Substitutions in a nanobody modeled against a TraR/DksA family regulator

The starting design is a nanobody (VHH) that finds no reliable position on its target, a TraR/DksA family transcriptional regulator from Gammaproteobacteria. All structures and binding effects here are computed, and none has been checked by experiment.

Target sequence: MLSDKQVKHYYQKLMTLKQELQDDIELAQDSAKTVELDQTSTGRVSRGDALQQQAMAKAGLERDQKRFIKVIKALSRISDDDYGWCLRCDEPISEKRLEIMPEAEFCIDCEAKKETQQS

Starting nanobody: DVQLVESGGGLVQPGGSLRLSCAASGFTFSDYSHGWFRQAPGKEREFIGGIFPLAGPTYYAVSVKGRFTISRDNSKNTLYLQMNSLRPEDTAVYYCAAGESLRIRLEEHYDYWGQGTLVTVSS

Predicted complex (target, then binder):
């Protein structure tokens, strides 16, 4: 069970990460718009290269948005006094894991089971 | 001295709106969690919503989510509760609270309380 001091530590990490993701999402949205407007290339960037760059920017944006959602959900769990528990097995998520990934939803074991899919 | 003073309570018709204010003094307003609670006659005090420290998010009880909005003005050390689509069951004394704990739904984790302001929703 995490102490109030530990929860405050992870809250600060989550708020920093939230701000970084918000900034990255805004930048990615502006970059996608700029690439769309700058389609008159005759040099190093062809139309095909521009479309590939736009697709990569869109994929990056989607990854950041998904991570942002996990951050918001983690903050909600703090408000509910439910932070630090695996959503699958209800066991504590290790402090070592939360230090690296404060938005983590699953413990190491449940995350490992998800990655080792077997028929 | 730490002080929280609610204002803006009154009588309003069902479906109406009301904005409550909570003026805070005696502490660093942005460093604290803040909550709104209410107590209807004969009932236990209930959490209706709260806000984390700094530029943190807001959270709401299911009974008021979508109808109530919490905001803060750090320059005025004031917490606000905008109440829309009011119903007779929203009739209660409304309290603001402040505390250092991030477990904002539990009244025992708040250190300071206002005296309350009465909101009556009635024809």
């Amino acid at each position: 069970m995490l102490s109030d001091k530990q929860v405050k530590h992870y809250y600060q990490k989550l708020m920093t990460l939230k701000q970084e993701l918000q900034d990255d999402i805004e930048l990615a949205q502006d970059s996608a718009k700029t690439v769309e407007l700058d389609q008159t290339s005759t040099g190093r960037v062809s139309r095909g290269d521009a479309l590939q760059q736009q697709a990569m920017a869109k994929a990056g944006l989607e990854r950041d948005q998904k991570r942002f959602i996990k951050v918001i959900k983690a903050l909600s769990r703090i408000s509910d006094d439910d932070y630090g528990w695996c959503l699958r097995c209800d066991e504590p998520i290790s402090e070592k894991r939360l230090e690296i990934m404060p938005e983590a939803e699953f413990c190491i074991d449940c995350e490992a089971k998800k990655e080792t899919q077997q028929s | 001295d730490v002080q929280l003073v609610e204002s803006g309570g009154g009588l309003v018709q069902p479906g109406g709106s009301l904005r409550l204010s909570c003026a805070a003094s005696g502490f660093t307003f942005s460093d604290y969690s803040h909550g709104w609670f209410r107590q209807a006659p004969g009932k236990e005090r209930e959490f209706i919503g709260g806000i984390f420290p700094l530029a943190g998010p807001t959270y709401y009880a299911v009974s008021v989510k979508g109808r109530f909005t919490i905001s803060r003005d750090n320059s005025k050390n004031t917490l606000y509760l905008q109440m829309n689509s009011l119903r007779p069951e929203d009739t209660a004394v409304y309290y603001c609270a402040a505390g250092e704990s991030l477990r904002i739904r539990l009244e025992e984790h708040y250190d300071y309380w206002g005296q309350g302001t009465l909101v009556t929703v009635s024809s």

Residues are numbered sequentially along each chain, not by an antibody scheme. Every substitution is in the binder, and each variant is made from and compared with the running best.

What happens with F52M, in CDR2?

Prediction: The variant binds more tightly in the model and becomes the running best. The nanobody now takes a defined position, with M52 against target Y11, I78 and S79. Flexible methionine may fit this largely nonpolar patch better than a rigid phenyl ring.

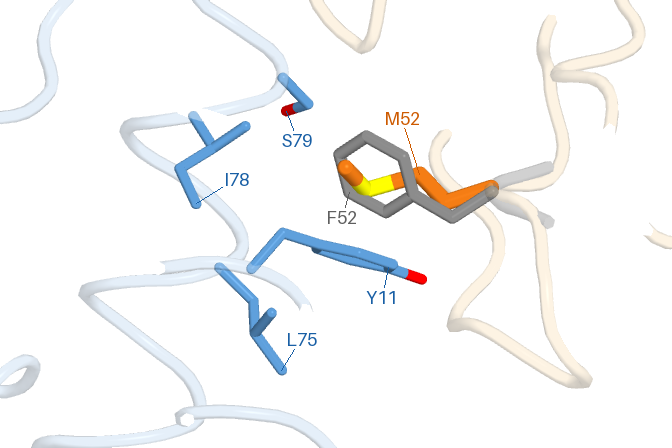
F52M, with the old side chain gray, the new one orange, and target Y11, L75, I78 and S79 blue. Throughout, dashed lines are the polar contacts of just the one model drawn; a bond that most other predictions lack is treated as absent in the text.

What does H109R do in CDR3?

Prediction: Binding is expected to stay about the same, and the substitution is not kept. H109 has no consistent partner, whereas R109 forms a salt bridge with target D4, and binder L106 comes to rest on target D81. These additions bring no clear benefit here.

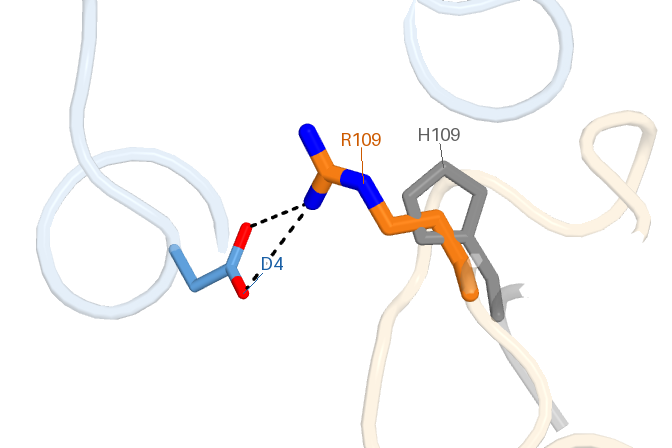
H109R beside target D4.

How do L54E in CDR2 and R103H in CDR3 fare together?

Prediction: This variant is predicted to bind more tightly, and both substitutions carry forward. L54 only grazes target Y11, Q12 and M15, and E54 makes no lasting contact. R103 forms salt bridges with target D4 and D81. H103 gives these up but stays against D81, hydrogen bonding to it and to the backbone of target I78.

Binder R105 also gains hydrogen bonds with target S79, including a backbone-to-backbone link. The shorter histidine may let CDR3 settle closer, though neither substitution can be credited alone.

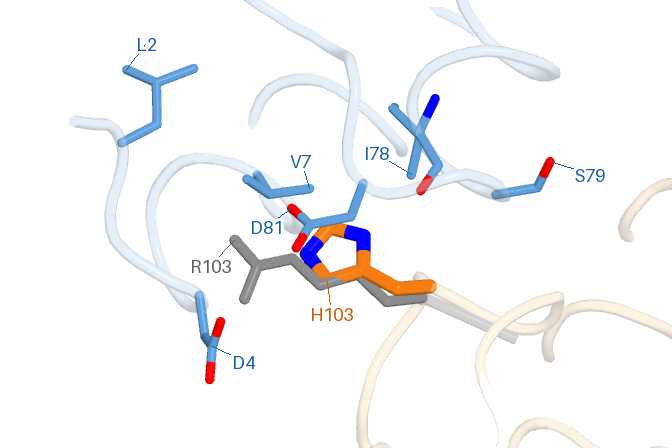
R103H with target L2, D4, V7, I78, S79 and D81.

What follows from E100Y, in CDR3?

Prediction: Modeled binding is essentially unchanged, so E100 stays. The glutamate just brushes target K8, while tyrosine lies against that lysine and hydrogen bonds to it through its own backbone. Losing a negative charge near K8 may offset the closer fit.

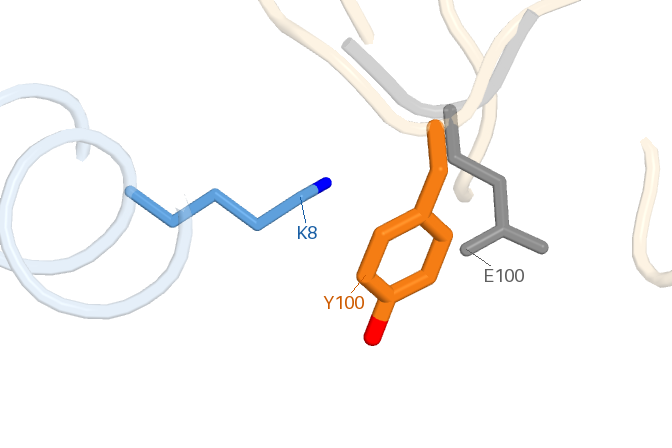
E100Y beside target K8.

How does L106R, in CDR3, compare?

Prediction: The variant is predicted to bind about as tightly as the running best and is set aside. L106 lightly touches target D80 and D81, and R106 only skims D80. Although arginine could pair with these acidic residues, no salt bridge appears.

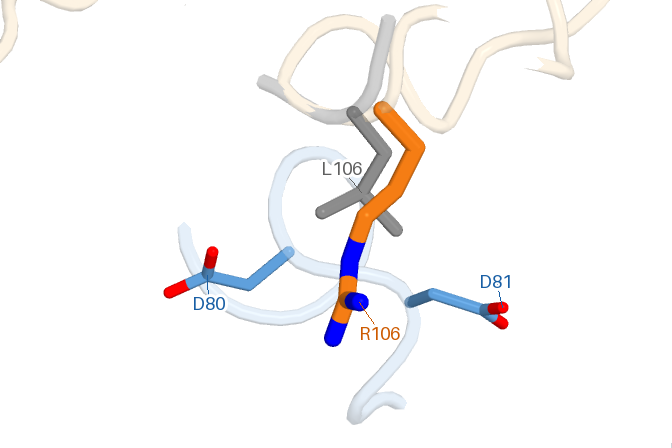
L106R near target D80 and D81.

What is the effect of H103G?

Prediction: Computed binding hardly shifts, and H103 is retained. Glycine loses the histidine's hydrogen bonds to target I78 and D81, keeping only faint contact with them and S79. Hydrogen bonds from binder Y59 to target L75 and from binder R105 to target S79 also disappear. The contacts do not explain why this costs so little.

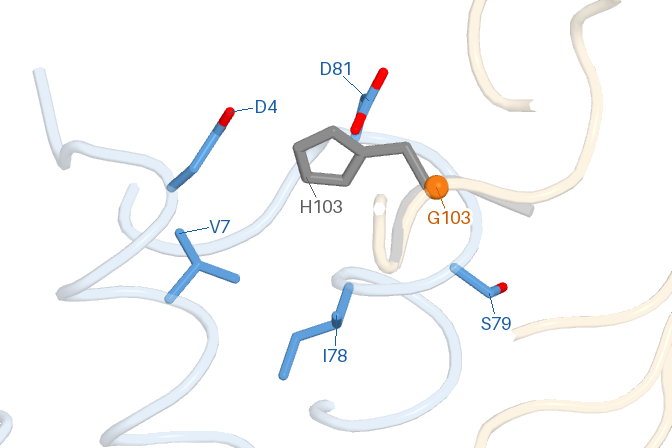
H103G with target D4, V7, I78, S79 and D81.

What about L106G?

Prediction: The variant is expected to bind more weakly, so L106 remains. The light contact with target D80 and D81 goes, and neighboring binder R105 loses its hydrogen bonds and packing with target S79. Since arginine is tolerated at 106, the likely problem is that glycine loosens the loop.

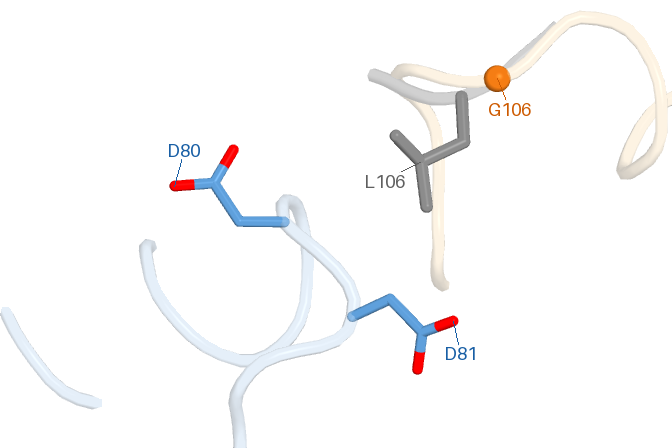
L106G near target D80 and D81.

How does I104M, in CDR3, fare?

Prediction: Weaker binding is predicted, and I104 is kept. Methionine preserves the backbone-to-backbone hydrogen bond with target S79 and adds packing there, but binder R105 loses its hydrogen bonds and packing with that serine. Isoleucine, branched close to the backbone, may hold the loop in a shape that serves its neighbor.

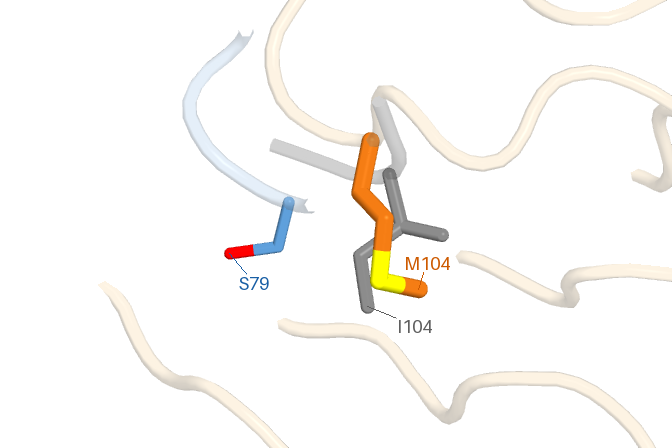
I104M beside target S79.

What happens when E100Y is combined with R105S in CDR3?

Prediction: The variant is predicted to bind far more weakly and is dropped. In the running best, E100 brushes target K8, while R105 hydrogen bonds with target S79 and lies against S79 and D80. The variant cannot be placed reliably. Because E100Y alone changes little, R105S is the likely cause, perhaps because serine is too short to cover this surface.

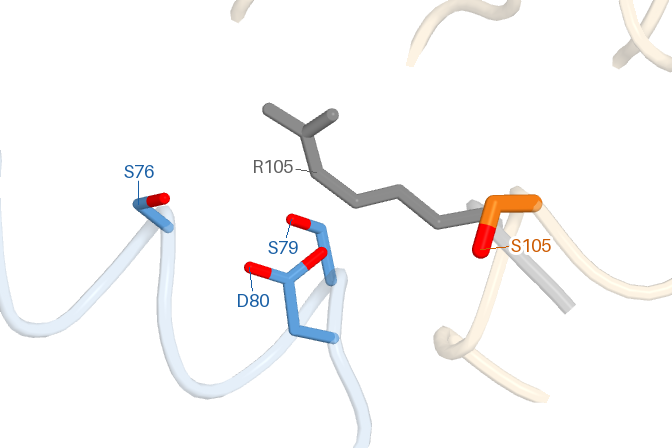
R105S with target S76, S79 and D80.

What do G56Y and Y59M do together in CDR2?

Prediction: Modeled binding is much weaker, and neither is kept. G56 sits at the fringe of target Y11 and M15, while Y59 hydrogen bonds to the backbone of target L75 and S76 and rests on S76 and S79. With both replaced, the nanobody has no dependable position. Crowding at 56, loss of the tyrosine at 59, or both could be responsible.

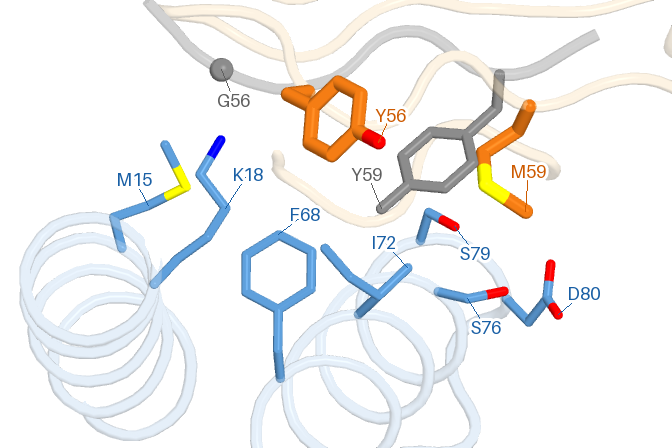
G56Y and Y59M with target M15, K18, F68, I72, S76, S79 and D80.

What does I104H do?

Prediction: The variant is expected to bind much more weakly and is discarded. I104 pairs its backbone with that of target S79, but with histidine no convincing arrangement emerges. Together with I104M, this suggests that side-chain shape matters even where the contact runs through the backbone, and that a polar ring fits especially poorly.

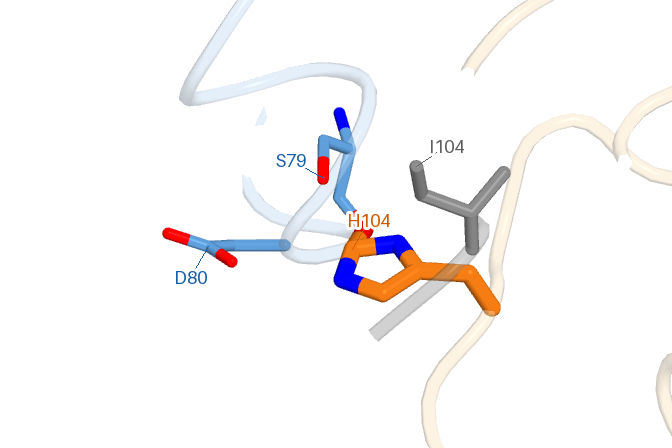
I104H near target S79 and D80.

How does M52R compare?

Prediction: Computed binding weakens sharply, so M52 stays. Methionine nestles against target Y11, I78 and S79, whereas arginine leaves the nanobody's placement uncertain. Burying a charge there is probably costly. Phenylalanine also fares worse than methionine, so the patch seems to select for shape as well as nonpolar character.

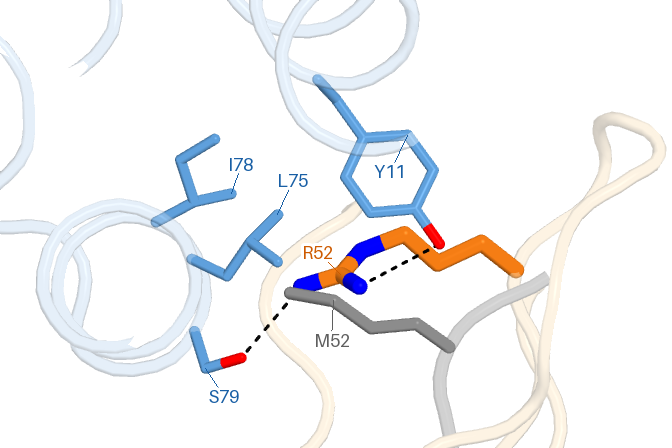
M52R with target Y11, L75, I78 and S79.

What follows from R105N?

Prediction: The variant binds far more weakly in the model, and R105 is retained. Asparagine hydrogen bonds to target D80 but loses arginine's hydrogen bonds with S79 and its packing on S79 and D80. As with serine, a short polar side chain seems unable to replace arginine's reach and its positive charge near an aspartate.

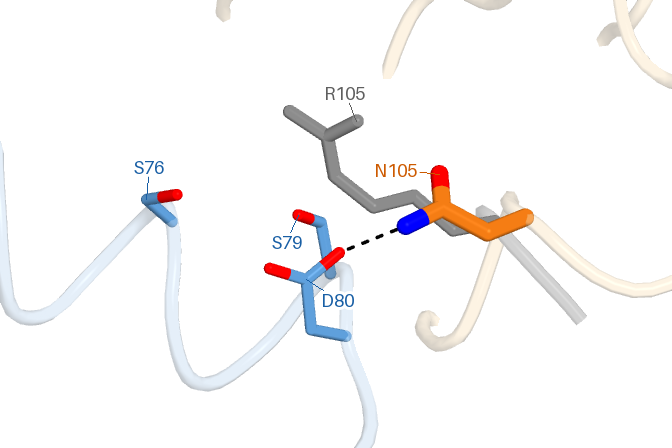
R105N with target S76, S79 and D80.

What is the effect of Y59S?

Prediction: The variant is predicted to bind more weakly and is not adopted. Where tyrosine reaches the backbone of target L75 and S76, serine hydrogen bonds to target D80 and the S79 backbone, still touching S79. Binder P57 gains packing on target L75 and S79, and the backbone of binder T58 bonds to S79.

Meanwhile, binder L102 loses its packing on target I78, and H103 loses its bond to I78 and its packing on target D81. The smaller residue appears to draw CDR2 inward at the expense of CDR3.

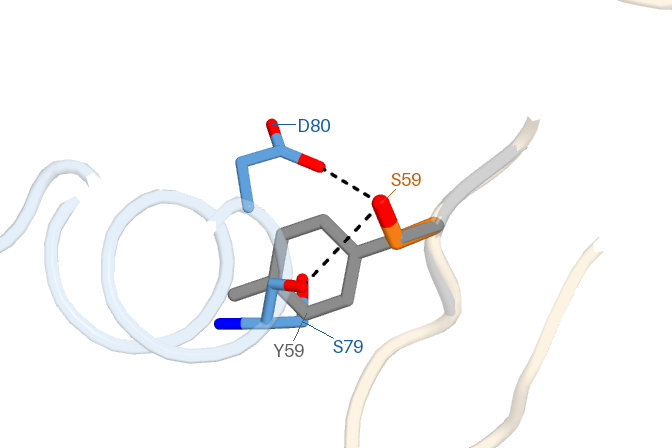
Y59S near target S79 and D80, with the old binder laid onto the new pose.

What does H109R do in the current running best?

Prediction: This time the variant is predicted to bind more tightly, and it becomes the running best. H109 only grazes target D81, while R109 forms a salt bridge with target D4, and binder H103 gains packing on target V7.

The earlier H109R variant forms the same bridge, but it comes from a design in which R103 already pairs with D4. With histidine at 103, R109 may supply a partner that D4 now lacks. A substitution's value can depend on the residues around it.

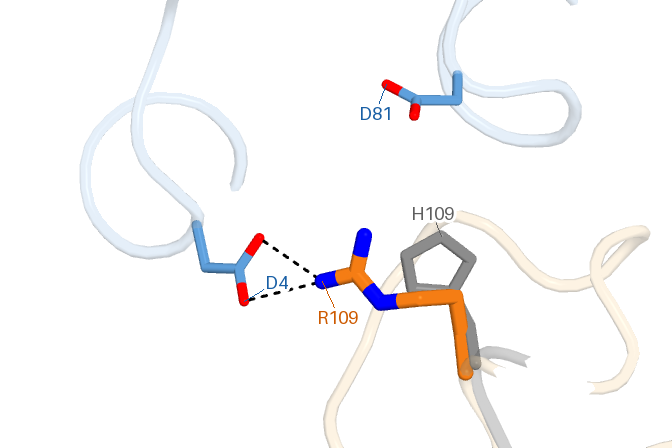
H109R with target D4 and D81.

How does L102I, in CDR3, fare?

Prediction: Much weaker binding is expected, so L102 stays. Leucine sits among target V7, K8, Y11 and I78, and isoleucine keeps these contacts except K8. That loss hardly explains so large an effect, though branching nearer the backbone may spoil a close fit.

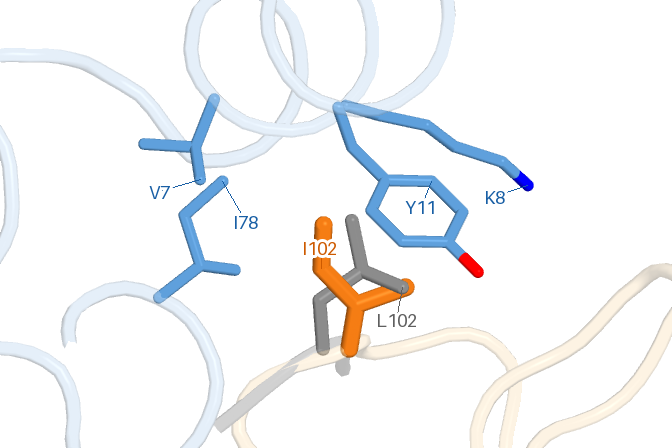
L102I with target V7, K8, Y11 and I78.

What about L102G?

Prediction: The variant is predicted to bind far more weakly, leaving the running best unchanged. Glycine removes the side chain that fills the space between target V7, K8, Y11 and I78, and the nanobody no longer settles in a clear position. This suggests that leucine acts as a nonpolar anchor.

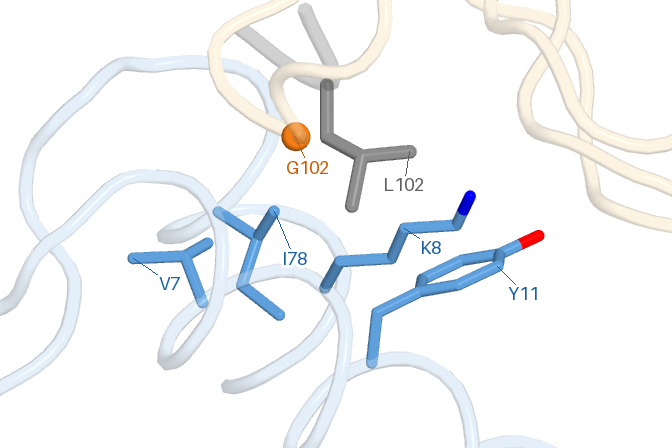
L102G with target V7, K8, Y11 and I78.

The best design overall carries F52M, L54E, R103H and H109R. It is predicted to bind far more tightly than the start, with moderate confidence in its modeled interface.

Final nanobody: DVQLVESGGGLVQPGGSLRLSCAASGFTFSDYSHGWFRQAPGKEREFIGGIMPEAGPTYYAVSVKGRFTISRDNSKNTLYLQMNSLRPEDTAVYYCAAGESLHIRLEERYDYWGQGTLVTVSS

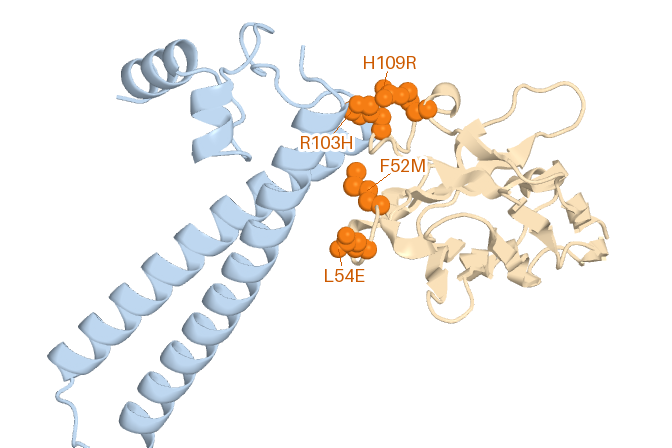
The whole final complex, with the target pale blue, the binder pale orange, and side chains that differ from the start as orange spheres.

What does this target want from a binder?

The predictions favor closely fitting nonpolar side chains on the helical surface around target Y11 and I78, namely methionine at binder position 52 and leucine at 102. Along target L75 to D80, they favor tyrosine at 59 to reach the backbone, and isoleucine at 104 with arginine at 105 to pair CDR3 with S79. Arginine at 109 helps by meeting target D4 once E54 and H103 are in place.

Binder positions 100, 103 and 106 show some tolerance, although glycine at 106 weakens predicted binding. The predictions also argue against phenylalanine or arginine at 52, short polar residues at 59 or 105, and even conservative replacements at 102 or 104. New contacts are not favored when they come at the expense of CDR3's hold on target I78 and S79.